User: The target is a DUF1653 domain-containing protein from Erysipelotrichaceae.

Target sequence: MDREIIAGKLYRHFKGNVYLIDGIGMDADNNAQVVLYRDVRQPNRTWVRSYDEFISEVDREKYPDVKQHYRFEEIPGVDESNIGKACLGCRKILQCLEIEESGCQYSMA

Starting minibinder: GKLSEQEIYDLVSEFYRRNQDATDEEFIEKFVKFIKTFSKEYREKIEKALIKFLRFQSKNKKAVNKFIKRLKKKVKEN

Modelled complex:
Amino acid sequence: MDREIIAGKLYRHFKGNVYLIDGIGMDADNNAQVVLYRDVRQPNRTWVRSYDEFISEVDREKYPDVKQHYRFEEIPGVDESNIGKACLGCRKILQCLEIEESGCQYSMA
Amino acid sequence: GKLSEQEIYDLVSEFYRRNQDATDEEFIEKFVKFIKTFSKEYREKIEKALIKFLRFQSKNKKAVNKFIKRLKKKVKEN
């Protein structure tokens, strides 16, 4: 299955946190792609992760019952342009974007 | 040197983010080991900061309070 991470789109981690993809980069030393992203509720830190790790599947040995297939899945119908109606970093940003909250079904950590 | 309140909060948010895929049990075990690298004064400050962070992140107040109770118990036991 082809899978592409798209800058400006929002992705849900299987524990429910939502991330804005700031961009796709290249590691200058090894040409590996990386994903730059921020937690929409705590955008004070930009995180970097290898592209291959970002697109990877949920660990089924740890989480046999998680419905989400990938660790991070795109939230359809919403992107960074919608954040103008809600503050990045706002406690209620998911509610304001009408994104379903789902984090409590798998883990609190 | 001495860590500011903001630096302690950043510490816990980074810890959470690095361990986001951990199960609740794994998270607590790793957290207990993590705070043992700090003095007793800072362990209390770091624990308080994590609790504040988790309540900020929480979508389910009952579940997070139950988790916090387990966390506090495990920290006290170690």

Advisor: All structures and binding outcomes here are computational predictions, plausible guesses rather than measurements.

User: Binder loop residue A22 hydrogen-bonds through its backbone to target K15 and Y63, and Q57 in helix 3 bonds to target N17 and R41. What do A22L and Q57L do together?

Advisor: The variant ranks worse than the starting sequence, with no reliable placement on the target. Leucine may crowd the loop or be too nonpolar at 57, but the two effects cannot be separated.

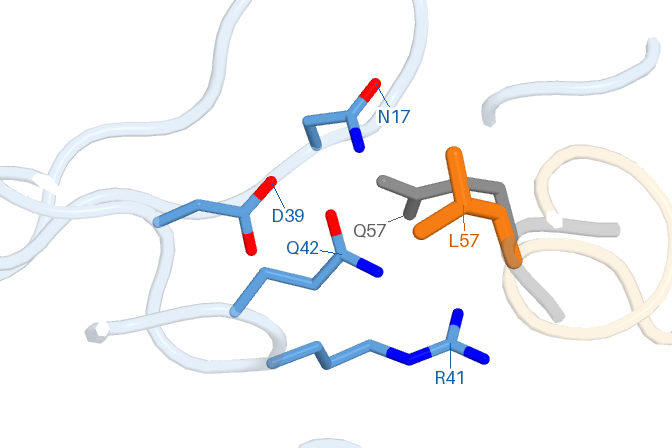
Q57L overlaid on the starting pose near target N17, D39, R41 and Q42, with the old side chain gray, the new one orange and target residues blue. These views use one predicted model apiece and draw its polar contacts as dashes; the description keeps to bonds found in a majority of the models.

User: Binder D24 in helix 2 hydrogen-bonds to target S107 and the backbone of M108 and A109. What about D24S?

Advisor: It is a predicted loss, and the binder's position becomes uncertain. Serine is shorter and uncharged, so it probably cannot replace the carboxylate's bonds to the target's tail.

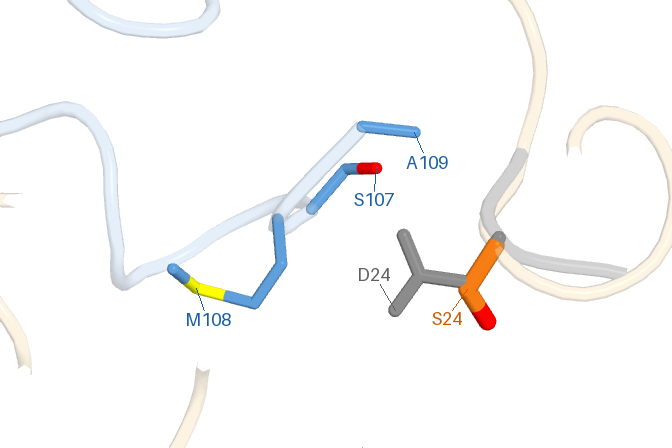
D24S overlaid on the starting pose beside target S107, M108 and A109.

User: E26, also in helix 2, forms a salt bridge with target K62. How does E26Q fare?

Advisor: The calculation disfavors it and settles on no clear arrangement. Glutamine keeps the size but drops the charge, suggesting that the charge pairing matters.

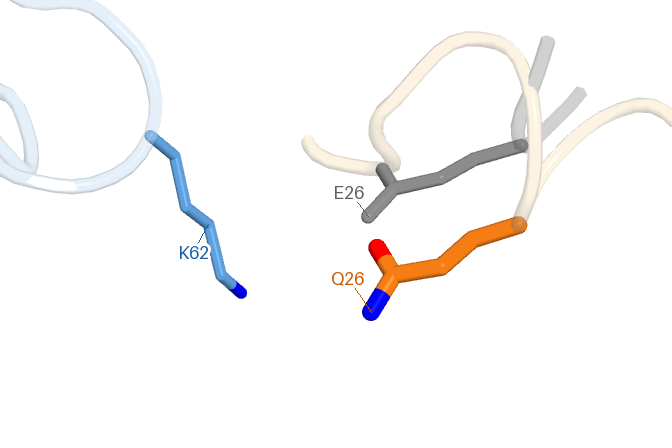
E26Q with target K62.

User: Binder Q57 bonds to target N17 and, through its backbone, to R41. What happens with Q57N?

Advisor: Predicted binding is essentially unchanged, so the starting sequence stays. The shorter amide only grazes N17 and R41. Meanwhile, binder R17 trades its hydrogen bond to target Y37 for a salt bridge with D39 and leaves the like-charged R49, while binder Q20 bonds to target H13. These shifts may offset the loss.

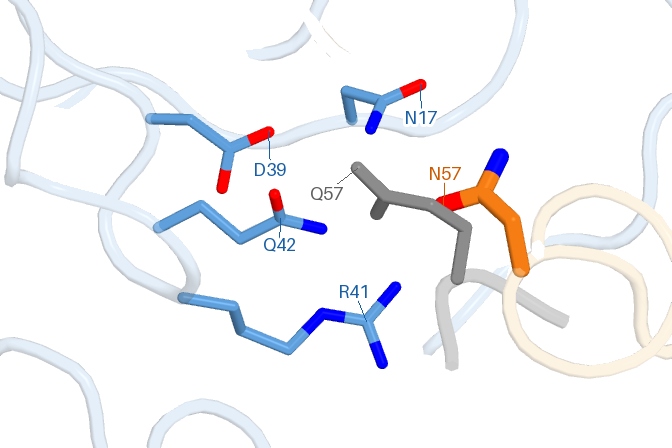
Q57N among target N17, D39, R41 and Q42.

User: Binder E14 in helix 1 rests against target W47. F56 in helix 3 lies against target Q42, with its backbone bonded to R91. And if E14I is combined with F56A?

Advisor: That gives a poorer predicted binder, which the model cannot dock with confidence. Losing the phenyl ring could cost packing, and isoleucine might suit position 14 badly, but neither is tested alone here.

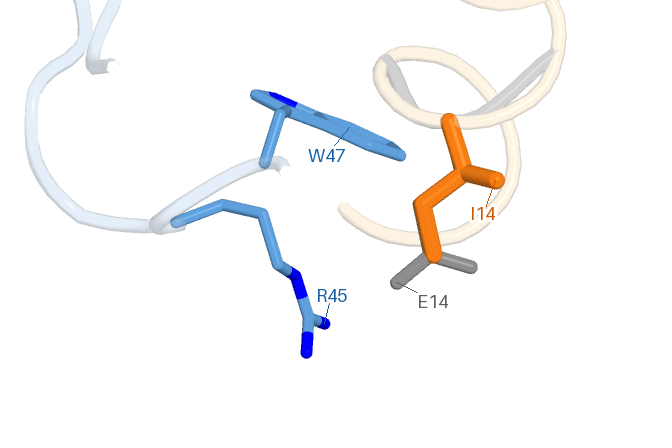
E14I overlaid on the starting pose near target R45 and W47.

User: Binder loop residue Q20 leans on target H13 and hydrogen-bonds to K15, N17 and Y19. What does Q20E do?

Advisor: It brings a large predicted gain and becomes the parent sequence, on which further replacements are made. E20 keeps those contacts and also packs against Y19. Binder R17 gives up its bond to target Y37, moves away from R49, and gains a bond to Y19 and a salt bridge with D39. A similar shift accompanies Q57N without benefit, so the likelier cause is the carboxylate itself, a strong hydrogen-bond acceptor near the basic K15.

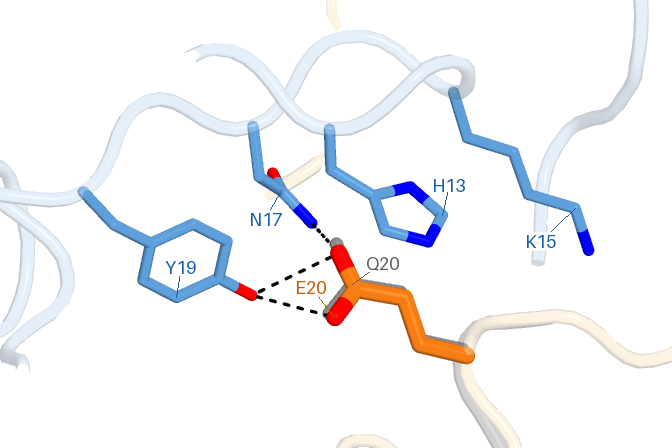
Q20E with target H13, K15, N17 and Y19.

User: E20 now engages target H13, K15, N17 and Y19, and A22's backbone holds K15 and Y63. What about E20Y with A22S?

Advisor: The pair ranks far worse, leaving no trustworthy model of the complex. A bulky, neutral tyrosine plausibly disrupts the glutamate's bonding network, though serine may contribute.

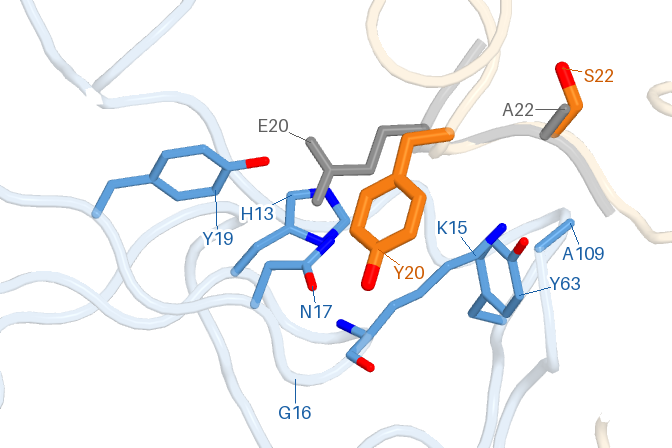
E20Y and A22S overlaid on the parent pose near target H13, K15, N17, Y19 and Y63.

User: Binder K59, in the loop after helix 3, only brushes target R41, L94 and E101. How does K59N compare?

Advisor: Predicted binding is improved, and the parent sequence takes on N59. It hydrogen-bonds to target R41 and makes a backbone-to-backbone bond with A109. Binder Y16, S58 and N60 gain contacts with target M108, R91 and C104, respectively. A neutral amide probably suits the neighboring arginine better than another positive charge does.

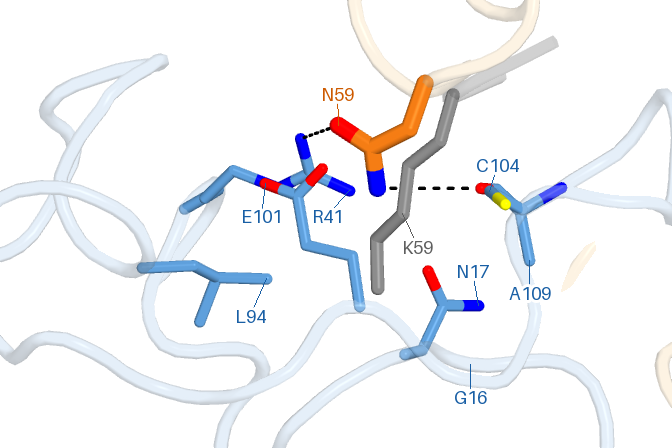
K59N near target R41, L94, E101, C104 and A109.

User: In this parent sequence, D24 hydrogen-bonds just to target S107. What is the effect of D24Y?

Advisor: It is strongly disfavored, and no dependable binding geometry emerges. Since both a small and a large neutral residue lose here, aspartate's charge or particular shape seems to matter.

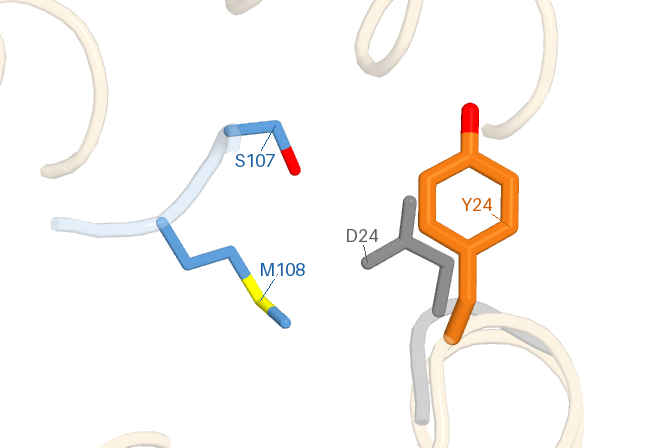
D24Y overlaid on the parent pose beside target S107 and M108.

User: In the binder's helix 4, A63 sits against target S107, and F67 against S107 and M108. What do A63S and F67Y do?

Advisor: Together they reduce predicted binding. Neither new residue keeps a stable contact with the target, and binder Y16, F27 and L54 all lose their packing against M108. Adding hydroxyls may spoil a nonpolar cradle for that methionine, although either replacement could be responsible.

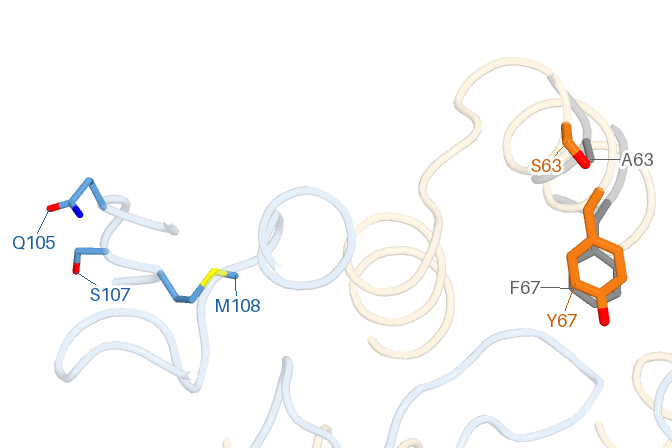
A63S and F67Y near target Q105, S107 and M108.

User: In the binder's helix 1, S13 hardly reaches target W47. R17 bonds to target Y19, lies against W47 and pairs with D39. What about S13Q plus R17H?

Advisor: This variant is a better predicted binder, and both replacements enter the parent sequence. Q13 packs against target R45 and W47. H17 gives up the salt bridge but hydrogen-bonds to Y19 and Y37 and nestles against both, as well as W47. A longer reach at 13 and a polar ring among aromatics are both plausible benefits, and the credit cannot be divided.

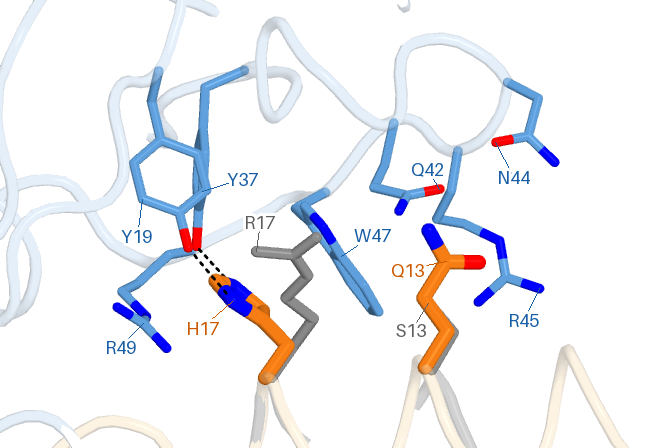
S13Q and R17H with target Y19, Y37, R45 and W47.

User: Binder F56 now lies against target R41 and R91, with a backbone bond to R91. How does F56V do?

Advisor: It ranks worse. Valine contacts Q42 in place of the arginines, and binder N59 loses its bond to R41. Binder Q13 also shifts from target R45 to Q42 and N44. A broad ring probably fits against arginine side chains better than a small side chain does, consistent with the earlier variant containing F56A.

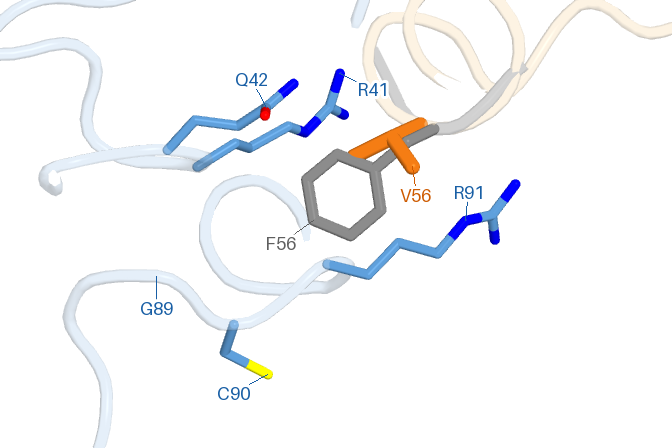
F56V near target R41, Q42 and R91.

User: E20 bonds to target K15, N17 and Y19. Its neighbor D21 bonds to target H13 and Y63, touches F14 and forms a salt bridge with R71. What happens with E20F and D21E?

Advisor: The result is a predicted loss. F20 packs widely, against target H13, K15, N17, M108 and A109, but lacks the hydrogen bonds to N17 and Y19, and binder H17 loses its bond to Y19 too. E21 retains aspartate's partners. That points toward position 20, where extra packing seems not to replace polar bonds, though the lengthening at 21 is not cleared.

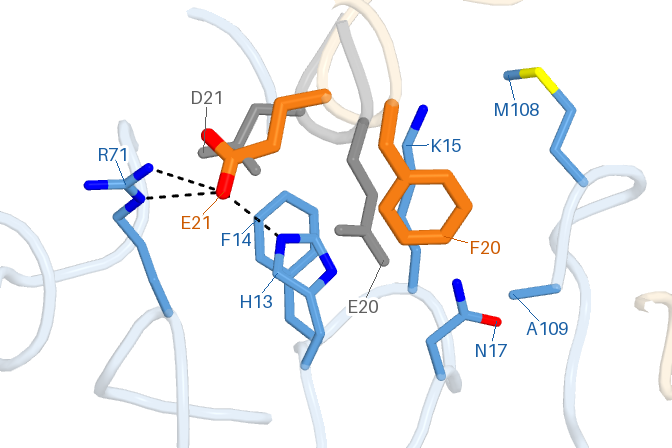
E20F and D21E among target H13, F14, K15, N17, R71, M108 and A109.

User: Binder L54 in helix 3 makes only glancing contact with target M108 and A109. And L54R?

Advisor: Predicted binding is greatly reduced. Arginine finds no lasting partner on the target, while binder Q13, F27 and F56 lose contacts with target R45, M108 and R91, respectively. Leucine may support the binder's own packing beside M108, where a long, charged side chain would be disruptive.

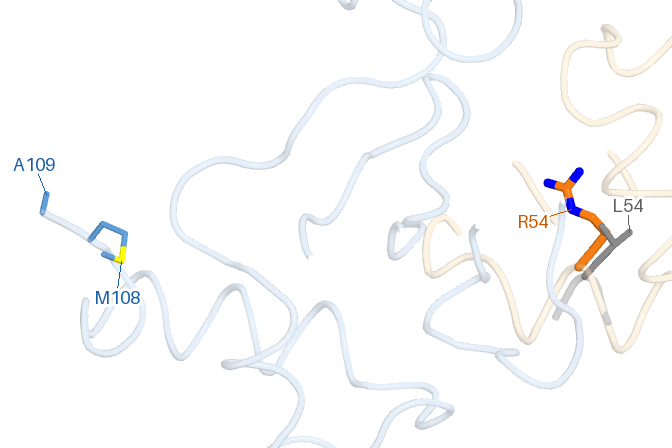
L54R beside target M108 and A109.

User: Binder E14 rests on target R45 and W47 and forms a salt bridge with R45. What does E14Q change?

Advisor: The ranking is about level, and the parent sequence keeps E14. Glutamine stays against W47 but loses R45, so this salt bridge appears dispensable, unlike the one made by E26.

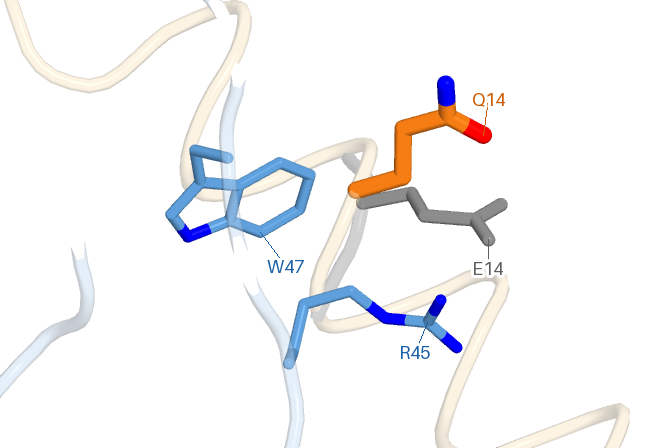
E14Q with target R45 and W47.

User: Binder F53 in helix 3 packs against target Q42. How about F53I?

Advisor: The calculation shows no real preference, so F53 stays. Isoleucine scarcely meets Q42, but binder Q13 and Q57 add contacts there, perhaps compensating. Q13 also trades target R45 for N44.

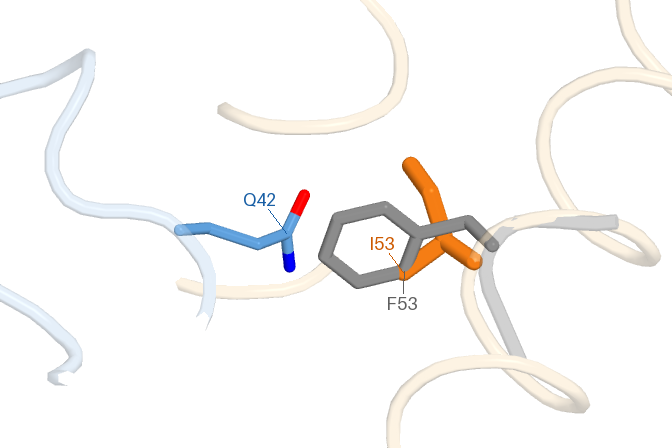
F53I beside target Q42.

User: Binder loop residue S58 touches target A109 and bonds to R91 through its backbone. What does S58A do?

Advisor: Predicted binding stays much the same, and the replacement is not carried forward. Alanine loses the A109 contact but keeps the backbone bond, and binder Q57 gains packing on target R41. The hydroxyl seems to add little.

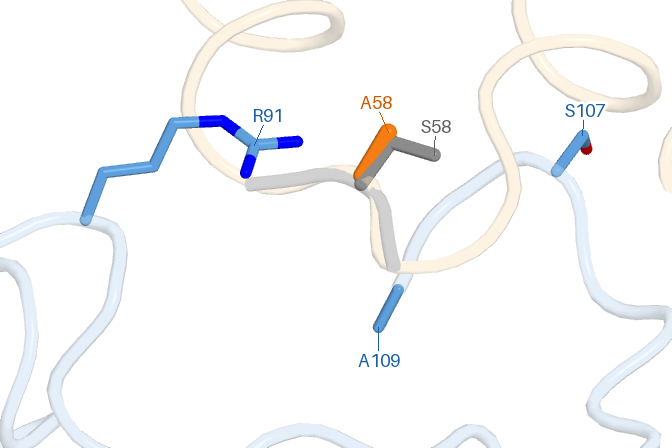
S58A near target R91, S107 and A109.

User: Binder N19 in helix 1 just skims target M108. What about N19S?

Advisor: There is no clear predicted gain or loss, so N19 remains. Serine only brushes target K15. Binder Y9 and Q13 pick up bonds to target N44, and Y16 touches A109, without evident benefit. Position 19 seems peripheral.

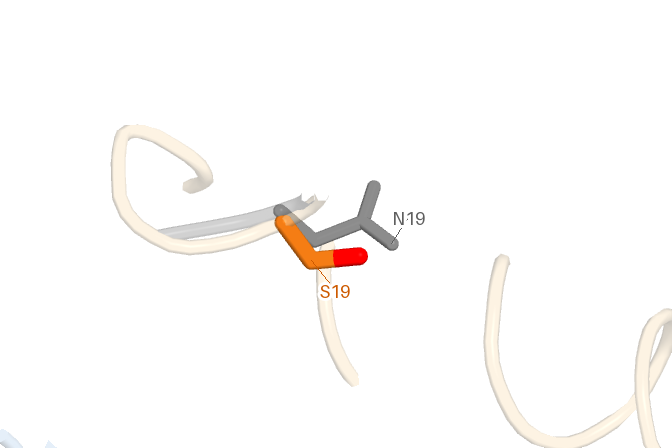
N19S, with no target residue close enough to be drawn.

User: Which design comes out best overall?

Advisor: The one carrying S13Q, R17H, Q20E and K59N. It ranks far better than the start, and its interface is predicted with confidence.

Final sequence: GKLSEQEIYDLVQEFYHRNEDATDEEFIEKFVKFIKTFSKEYREKIEKALIKFLRFQSNNKKAVNKFIKRLKKKVKEN

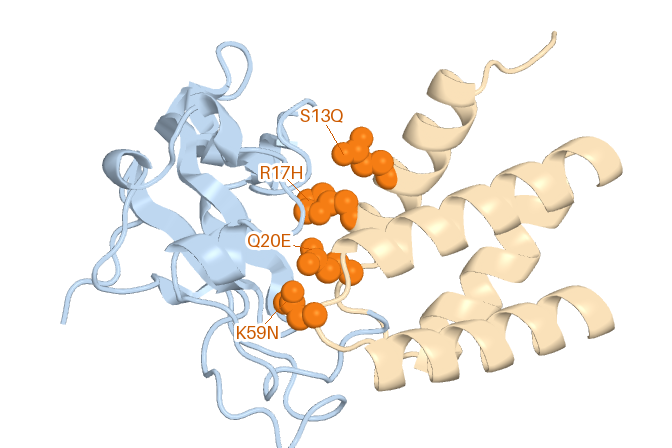
The whole final complex, with the target pale blue, the binder pale orange and side chains that differ from the start as orange spheres.

User: What does this target want from a binder?

Advisor: Above all, the predictions favor an acidic stretch at binder positions 20 to 26. Glutamate at 20 bonds to target N17 and Y19, D21 pairs with R71, and E26 pairs with K62, while the backbone of residues 20 to 23 grips K15 and Y63. Aspartate is also preferred at 24, though the best design shows no steady contact to explain why.

In helix 1, they favor Q13 and H17 together, against the target's aromatic patch of Y19, Y37 and W47. Near target R41 and R91, they favor phenylalanine at binder position 56 and a neutral amide at 59. Around target M108, binder Y16, F27 and F67 provide packing, with L54 probably supporting it.

E14Q, N19S, F53I, Q57N and S58A are each tolerated without a predicted gain. The calculations argue against neutral replacements at 24 or 26, a positive charge at 54 or 59, and a small side chain at 56. On the weaker evidence of paired replacements, they also disfavor aromatic rings at 20 and added hydroxyls at 63 and 67.